# A nanobody against a putative integron gene cassette protein

The site on this bacterial putative integron gene cassette protein posed a mixed chemical problem. Its helices and loops placed aliphatic and aromatic side chains close to acidic ones, so a binder had to cover nonpolar surface without stranding carboxylates or backbone groups away from water. Every structure and every change in binding described here was computed, and none was measured.

Target sequence: MPFAPIDLDAYVELHMQANPDEDPKDLRTRLKEALTARLAGQKCDCGNPIWVVGSASAGHACFTCITLEAAPDDDYEIAGACTDDEL

Starting nanobody: EVQLVESGGGLVQAGGSLRLSCAASGFTFSEYLMGWYRQAPGKQRVVVASINSEGRTIYSNSVKGRFTISRDNAKNTVYLQMNSLKPEDTAVYYCAKIESLLGGRHSIYRFYWGQGTQVTVSS

Predicted complex (target, then binder):
Amino acid sequence: MPFAPIDLDAYVELHMQANPDEDPKDLRTRLKEALTARLAGQKCDCGNPIWVVGSASAGHACFTCITLEAAPDDDYEIAGACTDDEL
Amino acid sequence: EVQLVESGGGLVQAGGSLRLSCAASGFTFSEYLMGWYRQAPGKQRVVVASINSEGRTIYSNSVKGRFTISRDNAKNTVYLQMNSLKPEDTAVYYCAKIESLLGGRHSIYRFYWGQGTQVTVSS
Repeated sequence: MPFAPIDLDAYVELHMQANPDEDPKDLRTRLKEALTARLAGQKCDCGNPIWVVGSASAGHACFTCITLEAAPDDDYEIAGACTDDEL
Repeated sequence: EVQLVESGGGLVQAGGSLRLSCAASGFTFSEYLMGWYRQAPGKQRVVVASINSEGRTIYSNSVKGRFTISRDNAKNTVYLQMNSLKPEDTAVYYCAKIESLLGGRHSIYRFYWGQGTQVTVSS
């Protein structure tokens, strides 16, 4: 369905497997910042909730603005950000 | 090696226009989602416009109707035409290549960035 929820630390591990040249401490910090912003109600400029996983790389924006996909197809989202409608 | 080199930034008065270019190399340009992002001082980098391999586009609400993203696959170049510029458009503009490493399902996205080009809009 839309998002596959994932624990933040588990996502960092997966991201580093695909992006071994990145700094995992920096990624973790950016993910936590994006998650905090999402839980505080920050929205993308388009009005949709920000996508925490993508926002750690692209700046705070929603899934569609980052990927040009209408909806996620089992793409990861940090579990703390997921709502019932996104699962 | 993926390389993205932005150009076309500068100082312009409000109401003016600029055209940004991003020369891409090191990958099959026509197959990838490309975007323009911007970062104002002290703020997060945010998406301005994106264009996919099929030519579909999306724009942030703050630039709709004023900015146009386009691509020229023969020249491996993505453009941002910026019209009716406002002081709040002042930022460093970055070209981005975005790829999905696992084809959409459980994807890990990788972002490649240029060094950026400064746009300054004076009032």

Numbering is sequential along each chain and follows no antibody scheme. Target residues are labelled as such, and all others belong to the binder. At the start, CDR1 and CDR2 gathered around target Leu68, the framework reached target Asp45, Ala58 and His60, and CDR3 covered a surface that included target Ala18, Ile66 and Asp74 to Tyr76. Each variant was made from the running best and compared with it.

1. His106Arg/Phe111Thr, both in CDR3, scored below the starting design. Arg106 still lay against target Asp74 and Tyr76 but lost the main-chain hydrogen bond to that aspartate. Thr111 hydrogen-bonded to the backbone of target Ser57, while giving up the phenyl ring's packing on target Ala58 and Ile66. Either loss could have contributed, and the pair was dropped.

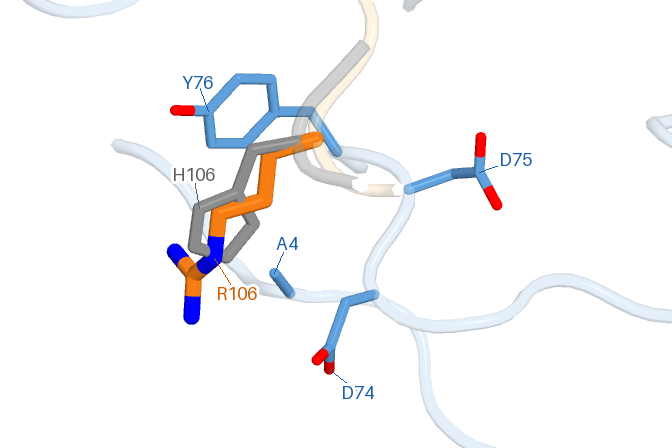
His106Arg, with the old side chain in gray, the new one in orange, and target Ala4, Asp74, Asp75 and Tyr76 in blue. These views use one predicted model apiece and draw its polar contacts as dashes; the description keeps to bonds found in a majority of the models.

2. Ser50Gly in CDR2 left predicted binding about the same. Serine had rested against target Leu68, which glycine only grazed, suggesting that this small contact mattered little. The starting design remained the running best.

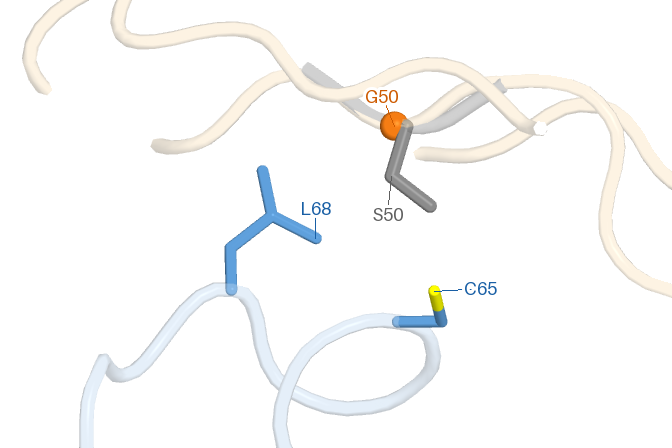
Ser50Gly beside target Cys65 and Leu68.

3. Ser50Tyr/Asn52Thr in CDR2 ranked lower and was not kept. Tyr50 still met target Leu68, but Thr52 lost the asparagine's contact with it. The binder shifted, taking Leu33 off target Thr67 and Leu68 while the framework found new hydrogen bonds. The bulky tyrosine may not have fitted the original pose, though it was not tested alone.

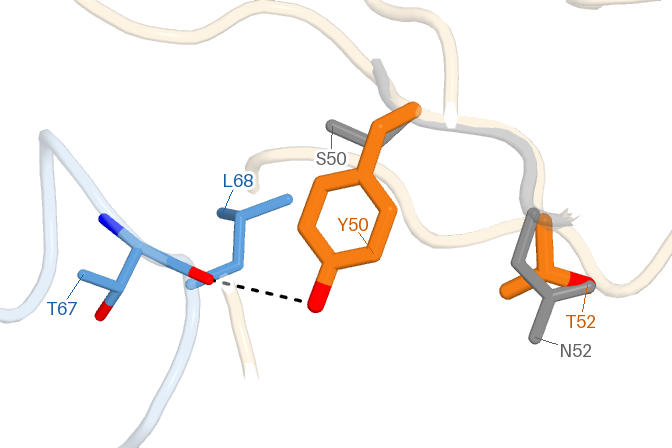
Ser50Tyr/Asn52Thr near target Thr67 and Leu68, with the earlier binder superposed on the new pose.

4. Arg105Leu in CDR3 came out ahead in the prediction and became the running best. The arginine's salt bridge with target Asp74 disappeared, and the backbones of Leu105 and Gly103 formed hydrogen bonds to target Tyr76. His106 also reached target Ala4. Since leucine made its contact through the main chain, the benefit probably came from how the loop sat.

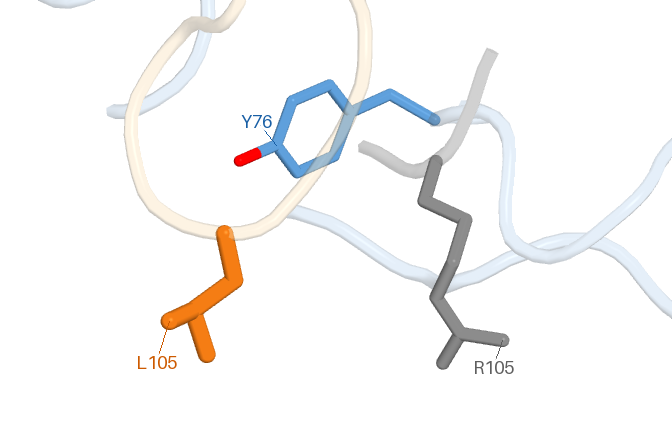
Arg105Leu and target Tyr76, with the earlier binder overlaid on the new pose.

5. Gly104Met/Ser107His in CDR3 scored about level with the running best and was not adopted. Both original residues had been at the fringe of the contact. Met104 now packed against target Leu14, and His107 hydrogen-bonded with target Asp73, Asp74 and Asp75. However, Gly103 and Leu105 lost their bonds to target Tyr76, so gains and losses may have cancelled.

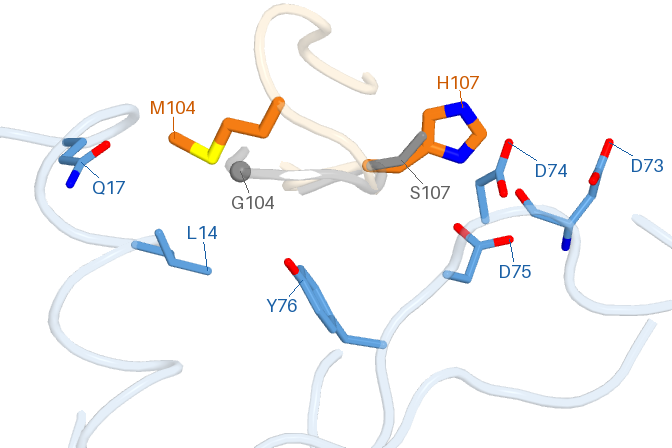
Gly104Met/Ser107His among target Leu14, Gln17, Asp73, Asp74, Asp75 and Tyr76.

6. With His106Asn/Ile108Asn in CDR3, predicted binding was far weaker. Ile108 had nestled among target Tyr11, His15, Ala18 and Tyr76. Asn108 instead hydrogen-bonded to target Tyr11 and the backbone of target Leu14, probably a poor exchange on this largely nonpolar patch. Asn106 kept almost none of the histidine's contacts, and the loop's backbone bonds to target Tyr76 were lost. Neither swap was retained.

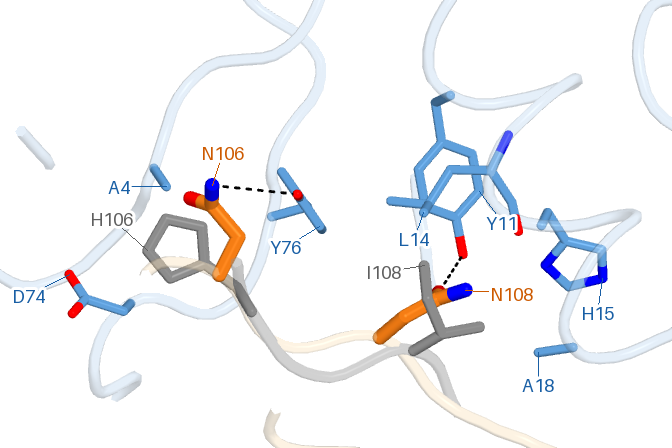
His106Asn/Ile108Asn with target Ala4, Tyr11, Leu14, His15, Ala18, Asp74 and Tyr76.

7. Ile58Lys/His106Ala ranked higher, and both swaps were carried forward. In CDR2, Lys58 covered target Thr64, Cys65 and Leu68 as isoleucine had, presumably using its methylene chain. Ala106 fitted against target Asp74, Asp75 and Tyr76 and kept its backbone bond to the tyrosine. Ser107 gained a main-chain bond with target Asp74, and Gln44 bonded to the backbone of target His60. A smaller residue at 106 may have let the loop settle closer, but neither swap was isolated.

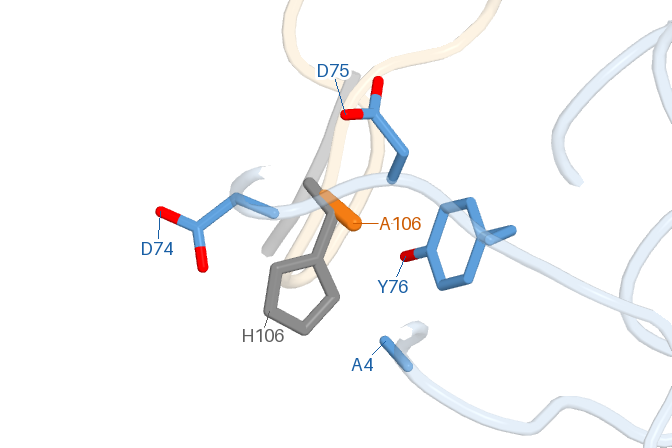
His106Ala against target Ala4, Asp74, Asp75 and Tyr76.

8. Ala106Val came out behind in the prediction, so alanine stayed. Valine added packing on target Ala4, yet the backbone bonds from positions 103, 105 and 106 to target Tyr76 all disappeared. The larger histidine had allowed those bonds, which pointed to valine's branching next to the backbone as a likelier cause than size alone.

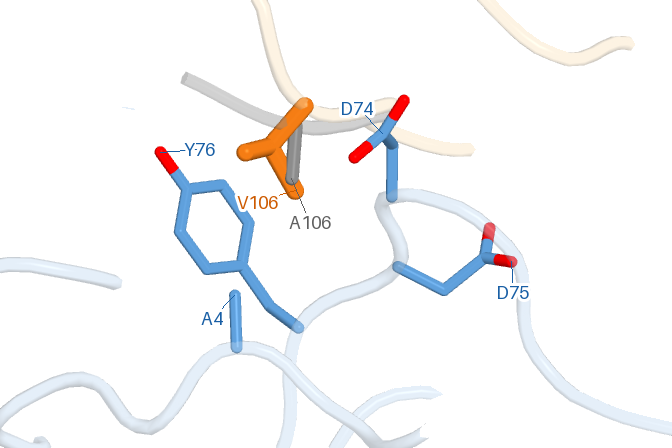
Ala106Val beside target Ala4, Asp74, Asp75 and Tyr76.

9. Leu105Arg, a return to the starting residue, scored far below the running best. Arginine found no lasting partner and did not recover its earlier salt bridge. Positions 103 and 105 lost their backbone bonds to target Tyr76, and Ala106 came away from target Asp74 and Asp75. A new salt bridge between Arg110 and target Asp21 evidently did not compensate, and leucine was kept.

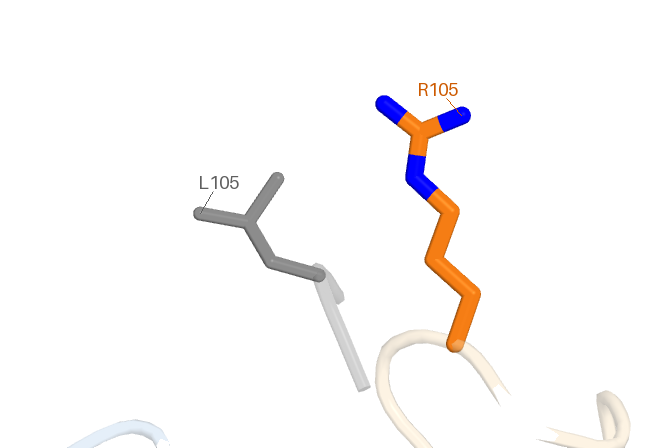
Leu105Arg, with the earlier binder superposed on the new pose and no target residue near enough to draw.

10. Leu105His/Ala106Glu ranked far lower and was discarded. His105 leaned on target Asp74, while Glu106 kept packing only against target Tyr76. The loop's backbone bonds to that tyrosine were lost, as was the main-chain bond between Ser107 and target Asp74. A carboxylate beside the target's aspartates was plausibly repelled, although removing leucine could also have accounted for much of the drop.

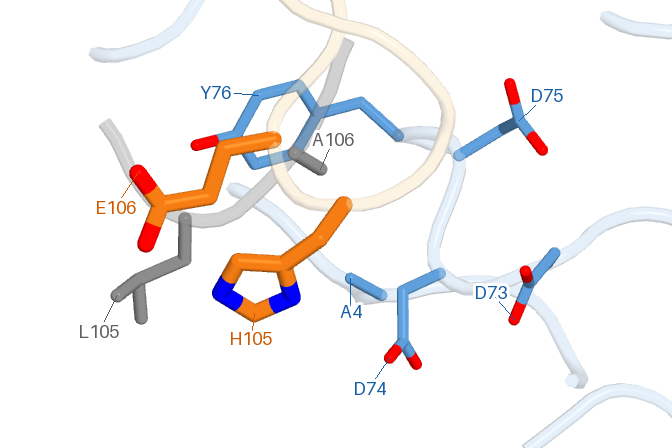
Leu105His/Ala106Glu with target Ala4, Asp73, Asp74, Asp75 and Tyr76.

11. Ser50Ala/Phe111Ile made predicted binding much weaker, leaving the running best unchanged. Ala50 preserved the contact with target Leu68. Ile111 still touched target Ser57 and Ala58 but no longer reached target Ile66, and Ile108 lost target Ala18. Because position 50 had tolerated glycine, the missing aromatic ring was the likelier cause, though this variant could not prove it.

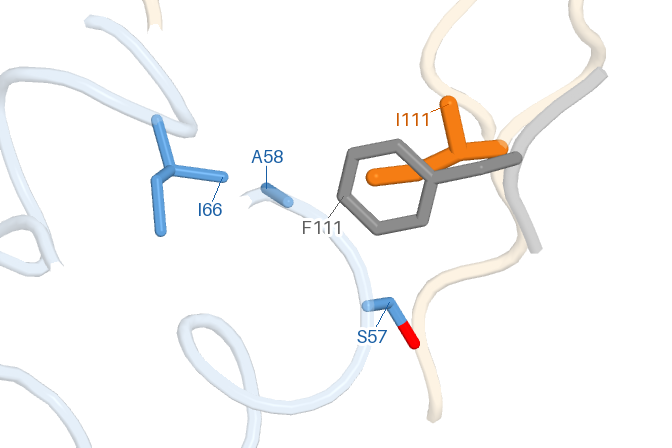
Phe111Ile against target Ser57, Ala58 and Ile66.

12. Ala106Ile scored below the running best and was set aside. Isoleucine covered target Asp74, Asp75 and Tyr76 as alanine had, but positions 103, 105 and 106 lost their backbone bonds to the tyrosine. The resemblance to valine supported the inference that a beta-branched residue disturbed this part of the loop.

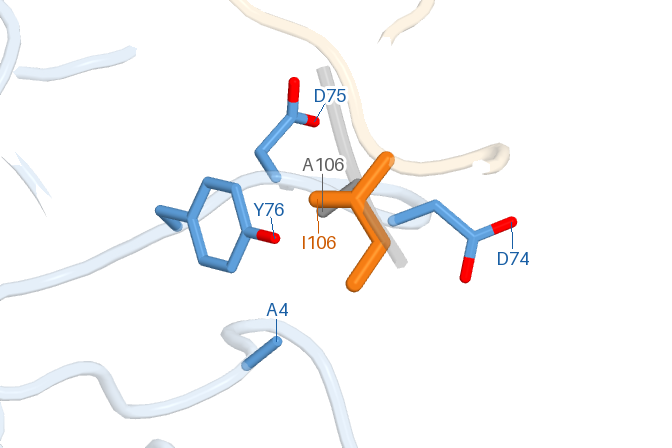
Ala106Ile near target Ala4, Asp74, Asp75 and Tyr76.

13. Gly104Phe/Tyr109Phe in CDR3 fell far behind in the prediction and was not kept. Phe109 still packed against target Trp51 and Thr67 but, lacking the hydroxyl, lost the hydrogen bond to target Asp75. Phe104 reached target Leu14, while Gly103 lost its bond to target Tyr76. Both the missing hydroxyl and the replacement of a flexible glycine were plausible costs.

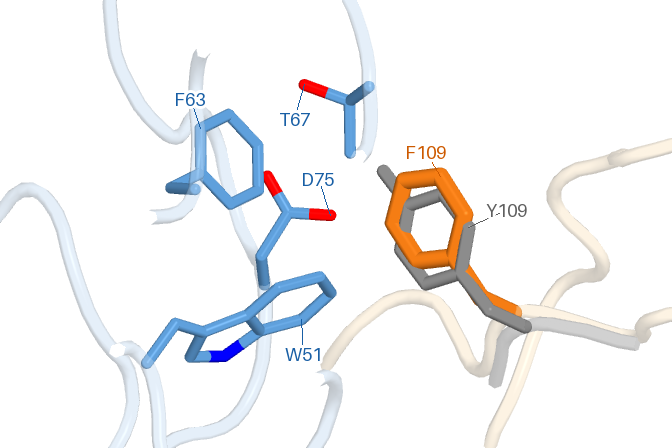
Tyr109Phe among target Trp51, Phe63, Thr67 and Asp75.

14. With Ser107Arg, predicted binding was stronger, and this variant became the running best. Arginine preserved the main-chain bond with target Asp74 and added salt bridges to target Glu69 and Asp75. Leu101 also gained contact with target Ala18. From this position, a long cationic side chain could apparently reach the carboxylates without pulling the loop off its backbone contacts.

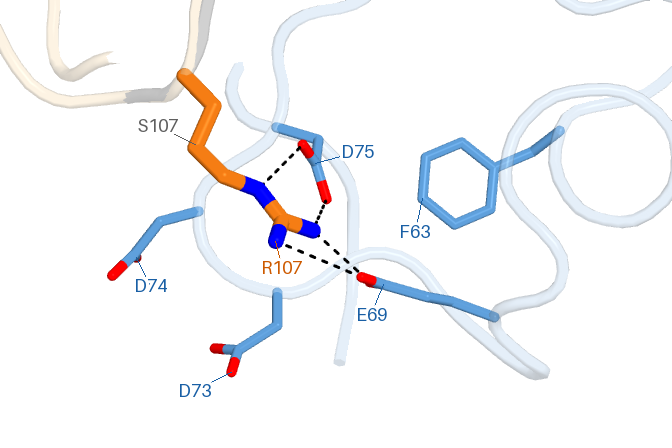
Ser107Arg with target Phe63, Glu69, Asp73, Asp74 and Asp75.

15. Ala106Ile, now made alongside Arg107, ranked far lower. Isoleucine again kept the local packing while the backbone bonds to target Tyr76 vanished, and Tyr109 no longer packed against target Asp75. The neighbouring arginine evidently did not make the branched residue acceptable, so Ala106 remained.

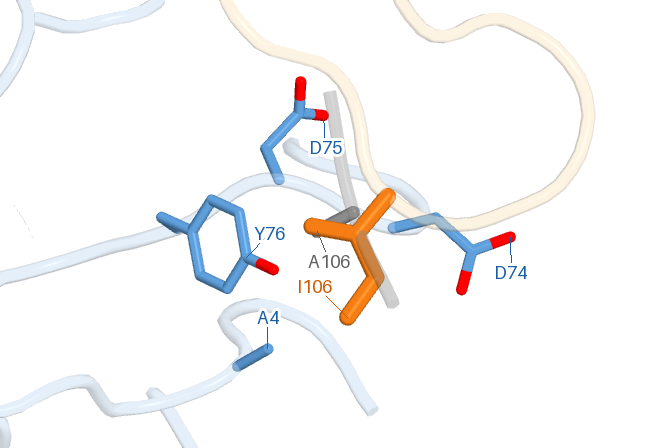
Ala106Ile alongside target Ala4, Asp74, Asp75 and Tyr76.

16. Arg56Lys in CDR2 came out roughly even in the prediction. Lysine rested on target Leu68, which arginine had only brushed, and framework Val47 met target Cys65. The swap conserved the charge, and the added packing seemed to count for little. Arg56 was retained.

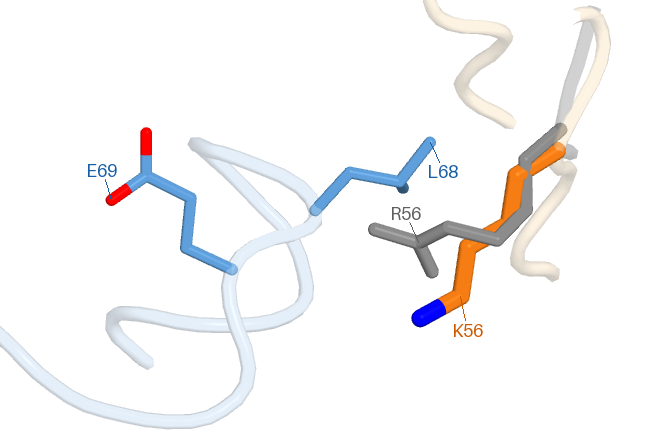
Arg56Lys beside target Leu68 and Glu69.

17. Arg110Lys in CDR3 made no appreciable difference to predicted binding and was not carried forward. Lysine reproduced both the hydrogen bond to the backbone of target Ala18 and the packing on target Asn19. Either long, positively charged donor appeared to serve.

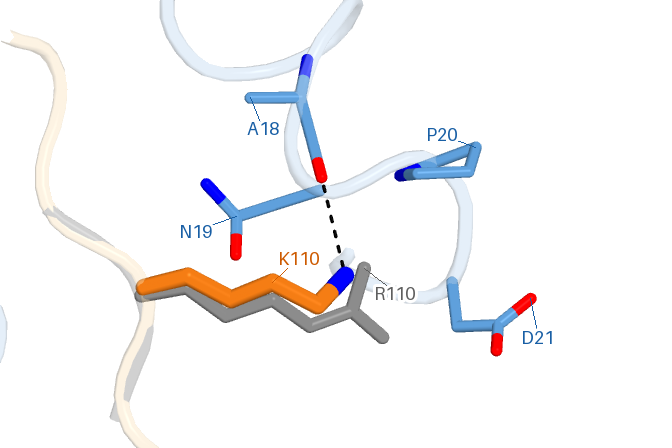
Arg110Lys near target Ala18, Asn19, Pro20 and Asp21.

18. Leu33Ala/Arg107Gly scored far below the running best and was dropped. In CDR1, alanine gave up most of the leucine's contact with target Thr67 and Leu68. Gly107 lost the salt bridges and the main-chain bond with target Asp74, while Gly103 and Leu105 lost their bonds to target Tyr76. Separate parts of the interface were stripped together, so the cost could not be apportioned.

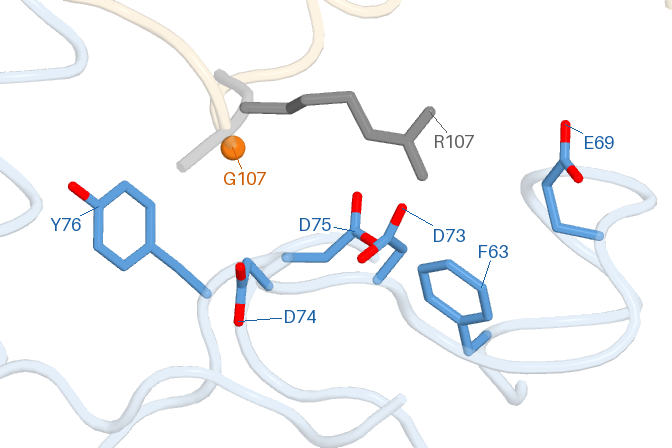
Arg107Gly with target Phe63, Glu69, Asp73, Asp74, Asp75 and Tyr76.

19. For Arg107Gly/Arg110Lys, predicted binding was far weaker, and the running best stood. Lys110 kept the contacts with target Ala18 and Asn19, whereas Gly107 hardly met the acidic loop, and Gly103 and Leu105 again released target Tyr76. Since Arg110Lys alone had been neutral, Arg107Gly was the probable cause, perhaps through both lost charge and added flexibility.

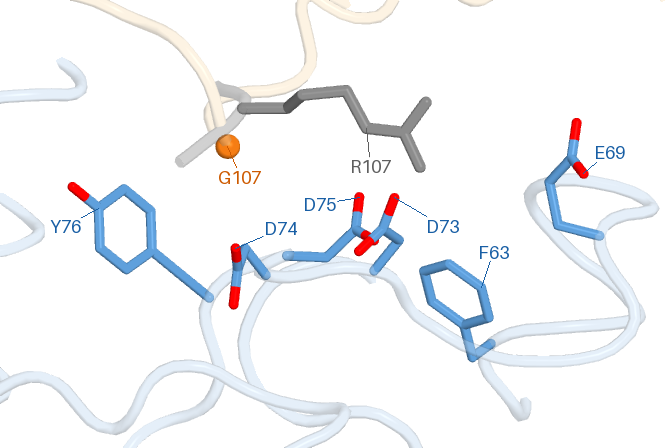
Arg107Gly beside target Phe63, Glu69 and Asp73 to Tyr76.

The best design overall was variant 14, which carried Ile58Lys/Arg105Leu/His106Ala/Ser107Arg. It ranked far higher than the starting nanobody, and its interface was predicted with confidence.

Final sequence: EVQLVESGGGLVQAGGSLRLSCAASGFTFSEYLMGWYRQAPGKQRVVVASINSEGRTKYSNSVKGRFTISRDNAKNTVYLQMNSLKPEDTAVYYCAKIESLLGGLARIYRFYWGQGTQVTVSS

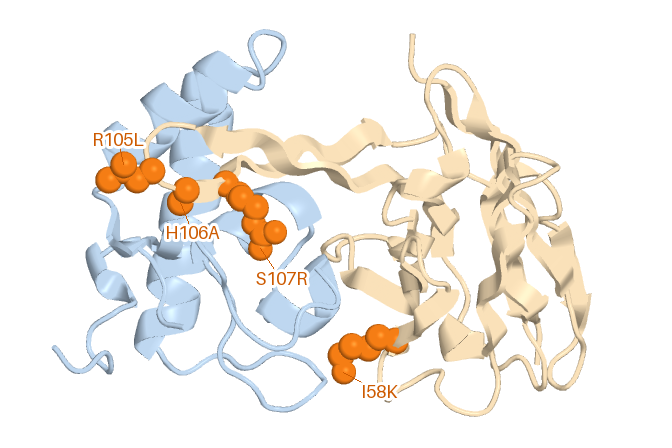
The whole final complex, with the target in pale blue, the binder in pale orange and the side chains that differ from the start as orange spheres.

Against this target, the predictions favored a CDR3 whose backbone hydrogen-bonded to target Tyr76 from positions 103, 105 and 106, and to target Asp74 from position 107. Leucine at 105 and alanine at 106 suited that arrangement. Many lower-ranked variants lost the tyrosine bonds, although one variant that gained other contacts lost them without penalty. Positive charge depended on placement: arginine was favored at 107, where it paired with target Glu69 and Asp75, and disfavored at 105.

The favored design also kept a nonpolar Ile108 against the target helix, Tyr109 bonded to target Asp75, an aromatic Phe111 reaching target Ile66, and Leu33 on target Thr67 and Leu68, though the evidence for each came only from paired swaps. Positions 56 and 110 accepted arginine or lysine, 58 packed with isoleucine or lysine, and 50 accepted serine or glycine. The predictions argued against beta-branched residues at 106 and glycine at 107 and, less certainly, against an acid at 106 or a bulky ring at 50.